The target was small nuclear ribonucleoprotein E: MASTKVQRIMTQPINLIFRFLQSKARIQIWLFEQKDLRIEGRITGFDEYMNLVLDEAEEVSIKKNTRKPLGRILLKGDNITLMMNTGK

The starting binder was a nanobody, numbered here sequentially along its chain: QVQLVESGGGLVQAGDSLTLSCAASGRTSSITAVGWFRQHPGKEREFVASIEFSSGSTYYADSVKGRFTISRDDVKNMVYLQMNSLKPEDTAVYYCAALTSYLEGGREKPRAYWGQGTQVTVSS

Here is the predicted structure of the unmutated complex.
């Protein structure tokens, strides 16, 4: 159930996309060169460039300990450094 | 750089079996996983099953566990979906998708490729 965290997503196996689609997990995404803001959401789709459609997305500020609802978004794959299952 | 062609769809009766094939060509050595998805009329595509090439691990949607089996023939660059005990709710267009990873200028460049789909119709 609990996910293992890694420091950078650029080296994570692309295969996790299919695993998260199968499990319908809510994941937390760390962004390239962004230390404060993270994105949470559920992957529902992807395109040929590995851009991800996230449903029920939230912008999470670590410094402010706040969340901003984003709804359904497209997140560019080049900006992703880490993905982890939140356990929710 | 990777092309996928699905085949094996058709009209069958409830309870029948059917095998779908996904033929890959092009730069197939870059493929890290293949998955099957299906699209019911008026719905978005949903995950059905996947296989990871390096580990051999397989994953299934709850609605198909125990009835569907994904397998691979890496010599022929084929991935199969064996569908047993078919139900009318399995009626959909089935798509295969391949995940690839390329190195370009020392950076990993992930891509996905989709086939054109094959229709499966299960009558009661």
């Amino acid at each position: 159930m609990a996910s293992t965290k890694v420091q950078r997503i650029m080296t994570q196996p692309i295969n996790l996309i299919f695993r998260f689609l199968q499990s319908k997990a809510r994941i937390q995404i760390w962004l390239f060169e962004q230390k404060d803001l993270r994105i949470e959401g559920r992957i529902t789709g992807f395109d040929e460039y590995m851009n991800l459609v996230l449903d029920e997305a939230e912008e999470v500020s670590i410094k402010k300990n706040t969340r901003k609802p984003l709804g359904r978004i497209l997140l560019k794959g080049d900006n992703i450094t880490l993905m982890m299952n939140t356990g929710k | 750089q990777v092309q996928l062609v699905e085949s094996g769809g058709g009209l069958v009766q409830a309870g029948d079996s059917l095998t779908l094939s996904c033929a890959a060509s092009g730069r197939t050595s870059s493929i890290t996983a293949v998955g099957w998805f299906r699209q019911h009329p008026g719905k978005e595509r949903e995950f059905v099953a996947s296989i990871e090439f390096s580990s051999g691990s397989t994953y299934y949607a709850d609605s198909v566990k125990g009835r569907f089996t994904i397998s691979r023939d890496d010599v022929k660059n084929m991935v199969y979906l064996q569908m047993n005990s078919l139900k009318p709710e399995d009626t959909a267009v089935y798509y295969c998708a391949a995940l690839t990873s390329y190195l370009e200028g020392g950076r990993e460049k992930p891509r996905a490729y989709w086939g054109q789909g094959t229709q499966v119709t299960v009558s009661s």

The site centred on a helical stretch of the target bearing Ile14, Asn15, Phe18, Arg19, Leu21 and Gln22, beside a strand and loop running from Phe46 to Met50. The nanobody covered it with all three CDRs and framework residues including Phe37, Phe47 and Trp114. All structures and effects here come from computer prediction rather than measurement, and real binding may differ.

The first variant, T32I/S50R, had a strongly negative predicted effect. In the binder, Thr32 of CDR1 had hydrogen-bonded to the target's Asn15, and Ser50 of CDR2 had rested against its Phe18. Isoleucine cannot make that bond and arginine may have crowded the ring, but the variant had no reliable pose to show which mattered.

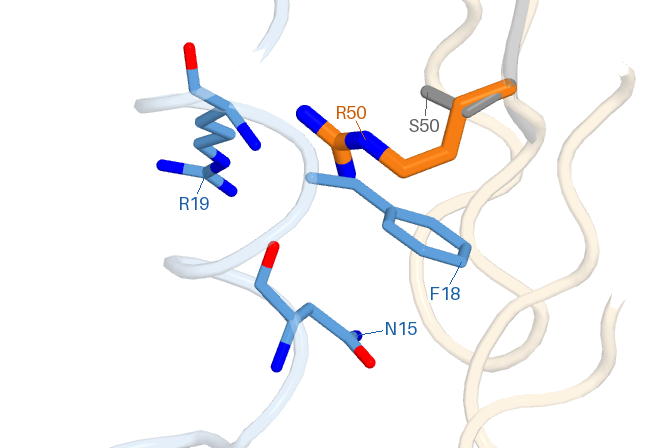
S50R laid onto the earlier pose near target Asn15, Phe18 and Arg19, with the old side chain gray, the new one orange and target residues blue. Throughout, dashed lines are the polar contacts of just the one model drawn; the description keeps to bonds found in a majority of the models.

With Y59R in CDR2, the predicted effect was negative. The tyrosine had lain against the target's Arg19 and Gln22, also hydrogen-bonding to Arg19. The complex became uncertain, perhaps because a flat ring had given way to a positive charge beside another.

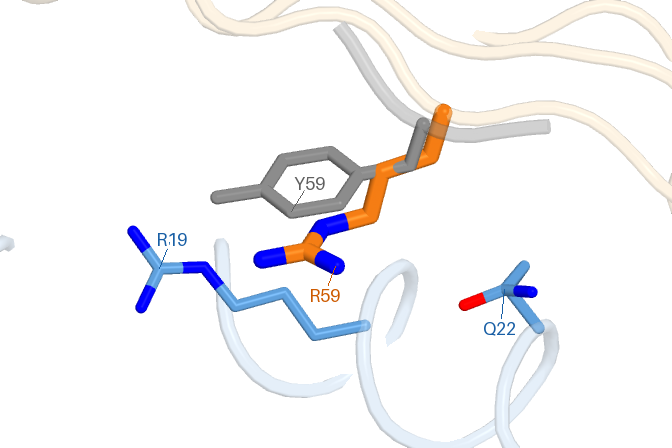
Y59R with target Arg19 and Gln22.

A112L in CDR3 came out strongly negative in the prediction. The alanine had touched the target's Phe46 while its backbone hydrogen-bonded to that of Glu48. Backbones pair only at close range, so leucine may have been too bulky; no convincing docking remained.

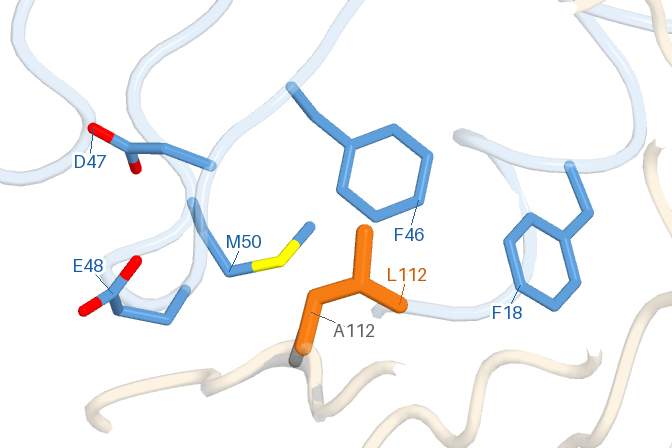
A112L laid onto the earlier pose near target Phe46, Asp47 and Glu48.

For E52Q/R111W, the predicted effect was sharply negative. The binder's Glu52 had touched the target's Asn15 and formed a salt bridge with Arg19, while binder Arg111 had leaned on target Tyr49. Two charges disappeared together and the pose became unreliable, so neither change could be singled out.

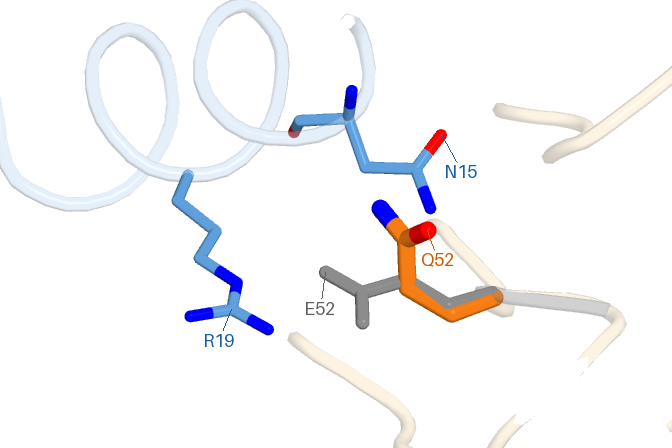
E52Q laid onto the earlier pose near target Asn15 and Arg19.

P110N in CDR3 had a positive predicted effect and became the baseline, the best design so far, on which further changes were made. Both proline and asparagine sat against the target's Ile14, so the contacts did not explain the gain. Releasing proline's rigid ring may have let the loop settle better.

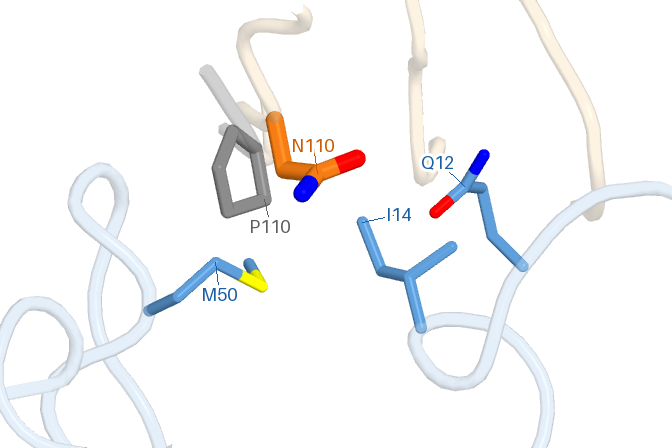
P110N with target Gln12, Ile14 and Met50.

The prediction for S50G/L99V was positive, and both changes joined the baseline. Glycine only grazed the target's Phe18, where serine had pressed against it. In CDR3, valine kept leucine's contact with target Ile14 and exchanged Phe18 for Phe46 and Met50.

The whole pose shifted. The binder's Phe47 replaced its Phe37 against Phe18, its Ala33 reached Ile14, and its Glu44 lay against target Arg72. Its Thr32 lost the hydrogen bond to Asn15, and its Glu52 the salt bridge to Arg19. Smaller side chains plausibly let the helix seat differently, though neither change could claim the credit alone.

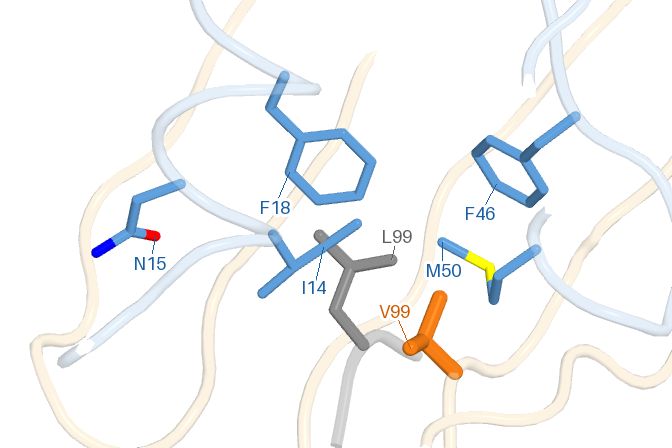
L99V with target Ile14, Phe18, Phe46 and Met50.

Y59M/R111M produced a large negative predicted effect, with no dependable pose. By now the binder's Tyr59 spanned the target's Asn15, Phe18, Arg19 and Gln22, and its Arg111 both touched target Tyr49 and hydrogen-bonded to the Glu48 backbone. Methionine offers neither a broad ring nor a hydrogen-bond donor, so either loss could have mattered.

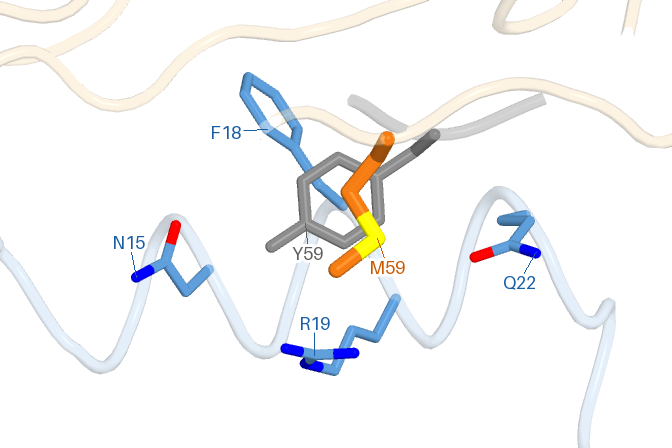
Y59M with target Asn15, Phe18, Arg19 and Gln22.

The predicted effect of G50S/Y59T was also strongly negative. Serine regained its contact with the target's Phe18, but threonine reached only Gln22 of the four residues tyrosine had covered. That glutamine gained a hydrogen bond from the binder's Asp62, while losing one from the binder's Tyr60 backbone and a contact with its Lys65. Reduced coverage of the helix was a plausible cause.

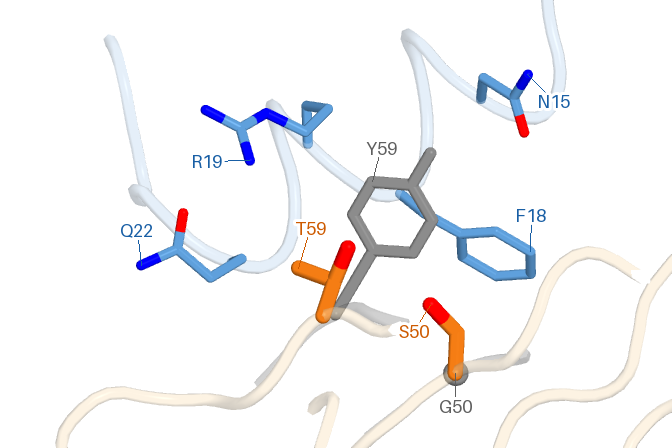
Y59T and G50S with target Asn15, Phe18, Arg19 and Gln22.

T32V/G50S was likewise predicted to be strongly negative. Thr32 had no lasting target contact in the baseline, and valine merely brushed the target's Ile14. Target Phe18 met the binder's Ser50, Phe37 and Val99, while binder Ala33, Glu44 and Tyr59 lost contacts with target Ile14, Arg72 and Asn15, respectively. This resembled a partial return to the earlier seating, possibly driven by the serine, although the pairing left that unproven.

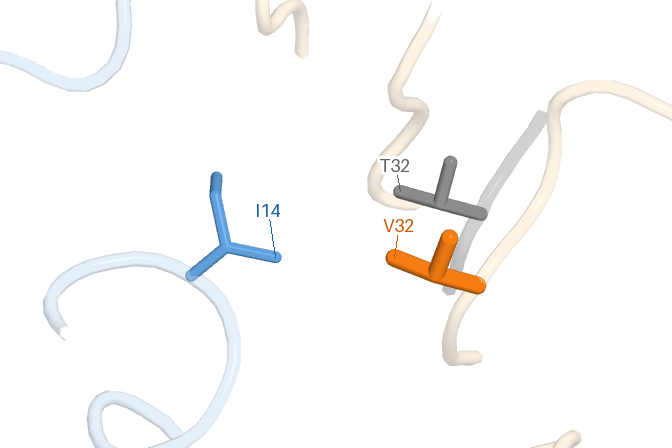
T32V with target Ile14.

G50W/A112R brought a heavily negative predicted effect. The glycine had sat just off the target's Phe18, and the alanine had nestled against target Phe46 and Glu48, pairing backbones with the latter. Two small residues became very large ones, and no credible complex emerged, probably for lack of room at one or both spots.

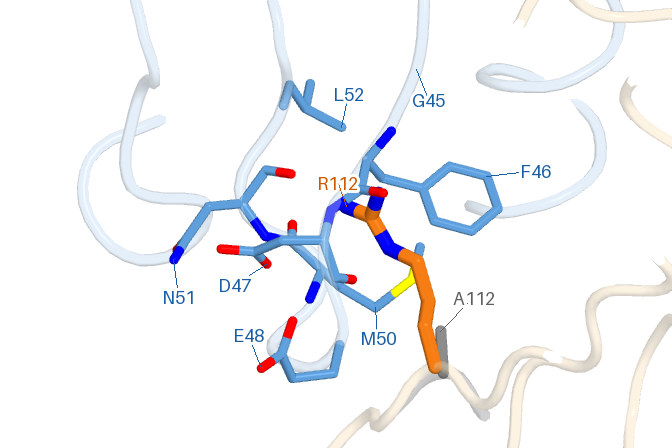
A112R laid onto the earlier pose near target Phe46, Asp47, Glu48 and Met50.

On its own, Y59T had a strongly negative predicted effect. Threonine touched the target's Phe18 and Gln22 but missed Asn15 and Arg19, and Gln22 again traded the binder's Tyr60 and Lys65 for Asp62. This change was therefore damaging even without Ser50, apparently because a short side chain could not span the helix face.

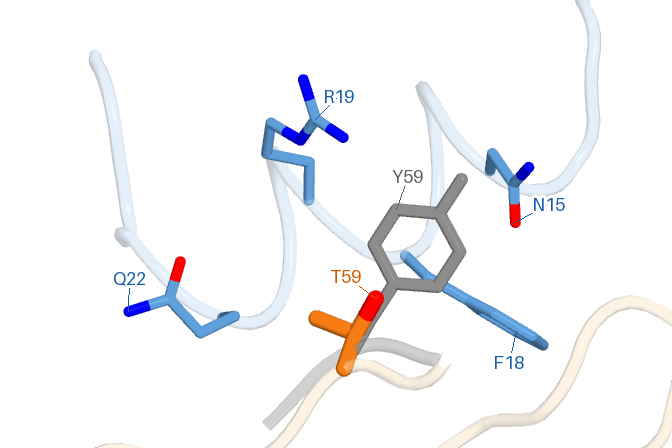
Y59T with target Asn15, Phe18, Arg19 and Gln22.

Y59F was essentially neutral in the prediction, and the baseline kept its tyrosine. Phenylalanine covered the same four target residues, suggesting that the aromatic ring did the work and the hydroxyl was dispensable in this pose.

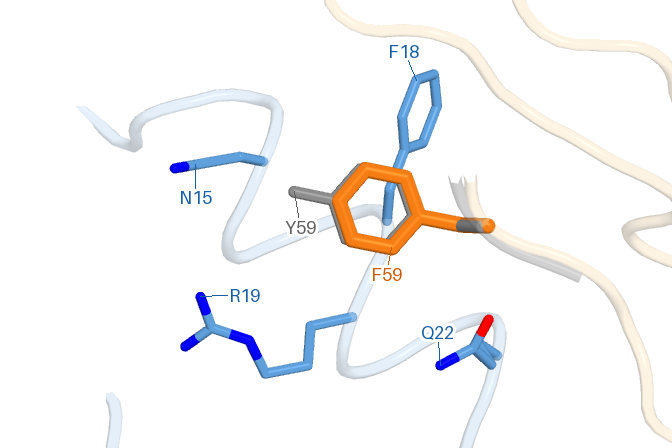
Y59F with target Asn15, Phe18, Arg19 and Gln22.

For G50D, the predicted effect was severely negative, and the binder could not be placed with confidence. Glycine had left space beside the target's Phe18. Aspartate would put both bulk and a charge against that ring, likely with little water to stabilize it.

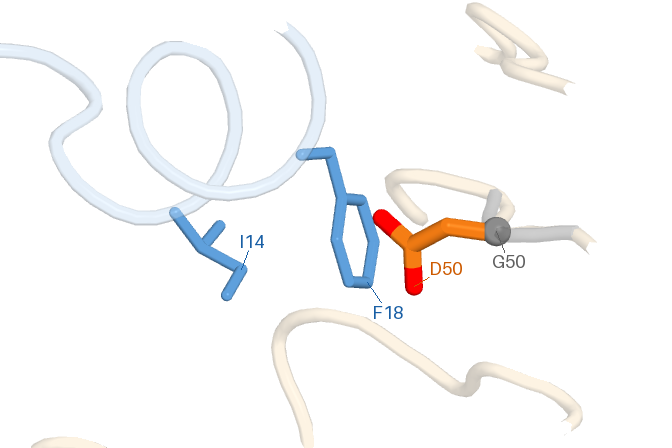
G50D laid onto the earlier pose near target Ile14 and Phe18.

T100K in CDR3 gave a positive predicted effect and was carried forward. Neither threonine nor lysine touched the target consistently. Elsewhere, the binder's Asn110 gained a hydrogen bond to the backbone of target Gln12, and its Val99 let go of target Phe46 and Met50. The benefit therefore seemed indirect, perhaps a reshaping of the loop.

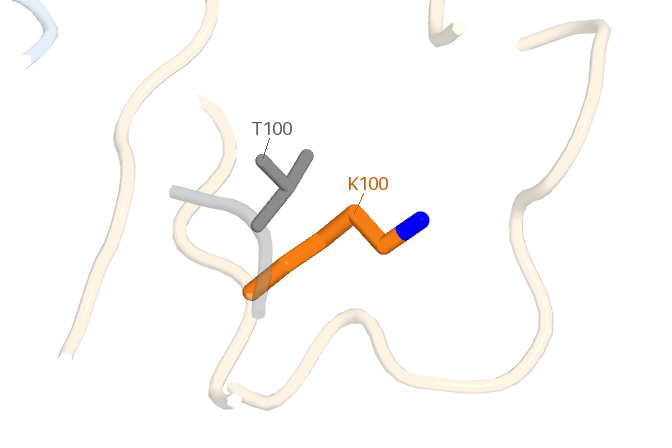
T100K, with no target residue close enough to be drawn.

A112E had a large negative predicted effect and left the pose unresolved. In place of alanine's snug fit against the target's Phe46 and Glu48, it put a longer, acidic side chain near target Asp47 and Glu48. Repulsion may have contributed, but the result with uncharged leucine pointed to size as the shared problem.

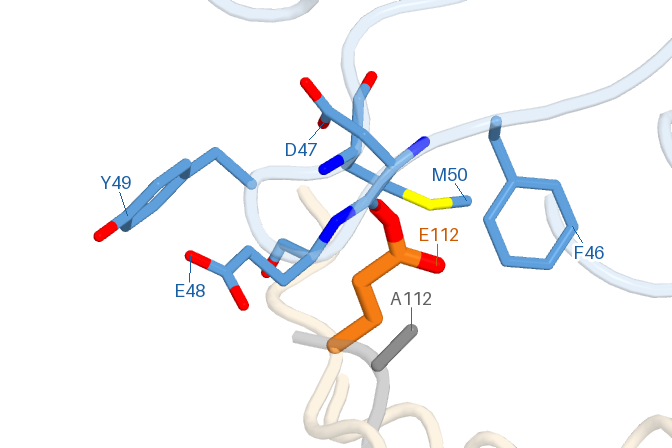
A112E with target Phe46, Asp47, Glu48 and Tyr49.

E52D made little predicted difference and was not kept. Glutamate and aspartate both only skimmed the target's Ile14 and Asn15. With the salt bridge to Arg19 already gone, shortening this side chain seemingly cost nothing.

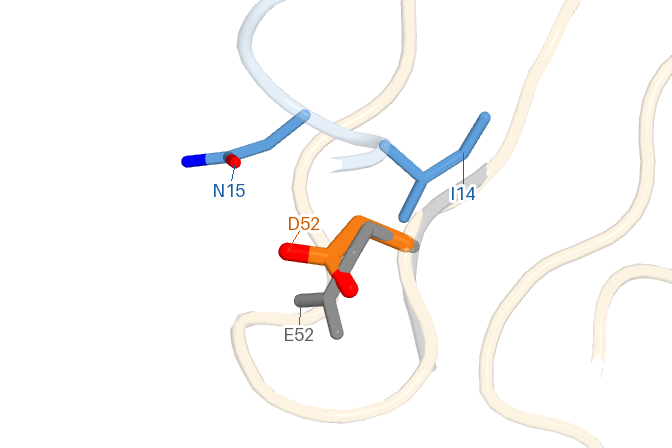
E52D with target Ile14 and Asn15.

The prediction for G50L was strongly negative, with no trustworthy pose. Leucine would ordinarily suit an aromatic neighbour like the target's Phe18, which glycine had hardly reached. Since both a greasy and a charged replacement fared badly here, limited space was the simplest explanation.

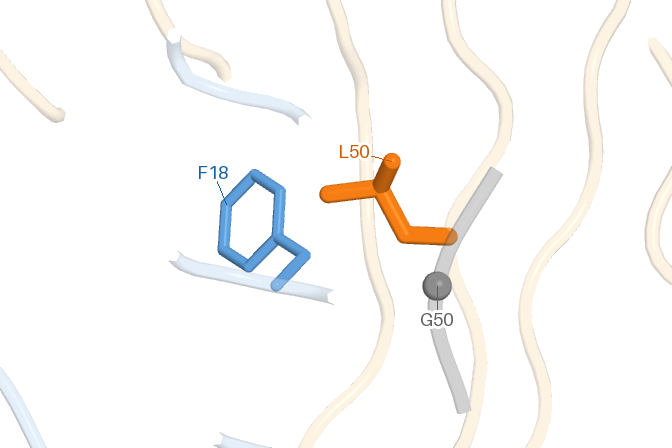
G50L with target Phe18.

T58L/Y59L in CDR2 had a negative predicted effect. Position 58 lost its faint touch on the target's Gln22. Leu59 held target Phe18 and Arg19 but gave up Asn15 and Gln22, while the binder's Asp62 gained a hydrogen bond to Gln22. Leucine seemed only a partial substitute for the ring, though the neighbouring change may have contributed.

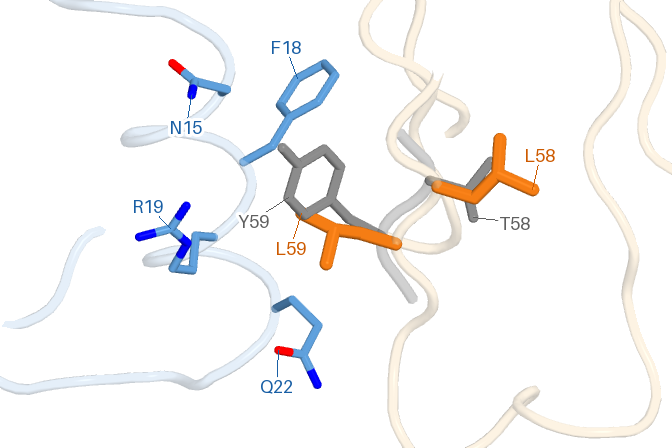
Y59L and T58L with target Asn15, Phe18, Arg19 and Gln22.

The best design overall carried S50G/L99V/T100K/P110N. It was predicted to be far better than the start, with a confidently modelled interface: QVQLVESGGGLVQAGDSLTLSCAASGRTSSITAVGWFRQHPGKEREFVAGIEFSSGSTYYADSVKGRFTISRDDVKNMVYLQMNSLKPEDTAVYYCAAVKSYLEGGREKNRAYWGQGTQVTVSS

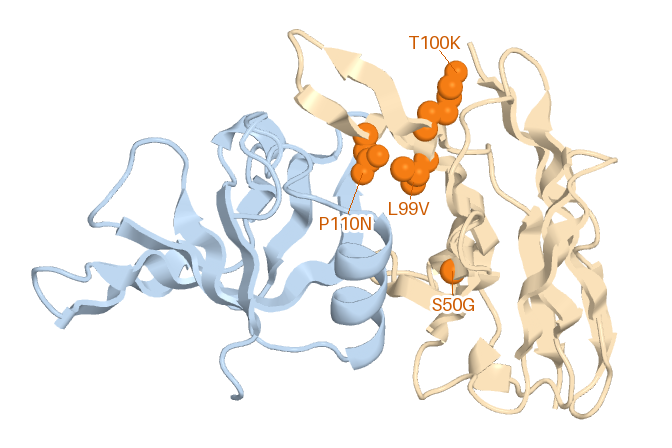
The final complex, with the target pale blue, the binder pale orange and side chains that differ from the start as orange spheres.

For this target, the predictions favor broad hydrophobic cover of the helix. An aromatic ring at binder position 59, tyrosine or phenylalanine, spanned target Asn15, Phe18, Arg19 and Gln22. The binder's Phe37, Phe47 and Trp114 together covered target Phe18, Leu21 and Phe46, while its Ala33 and Val99 met Ile14. Polar links lined the edges: binder Glu44 and Lys109 formed salt bridges with target Arg72 and Asp78, and the binder's Tyr60 backbone bonded to Gln22. Apart from positions 59 and 99, these residues were never varied, so their roles rest on the modelled contacts.

The predictions also favor very small residues where the chains come closest: glycine at binder position 50, facing target Phe18, and alanine at 112, pairing backbones with target Glu48. In CDR3 they favor Asn110, which bonded to the target's Gln12 backbone, and Lys100, which apparently helped indirectly. Arg111 against target Tyr49 seems worth keeping, though it was only changed in pairs. The changes to avoid are added bulk or charge at binder positions 50 and 112, and loss of the ring at 59.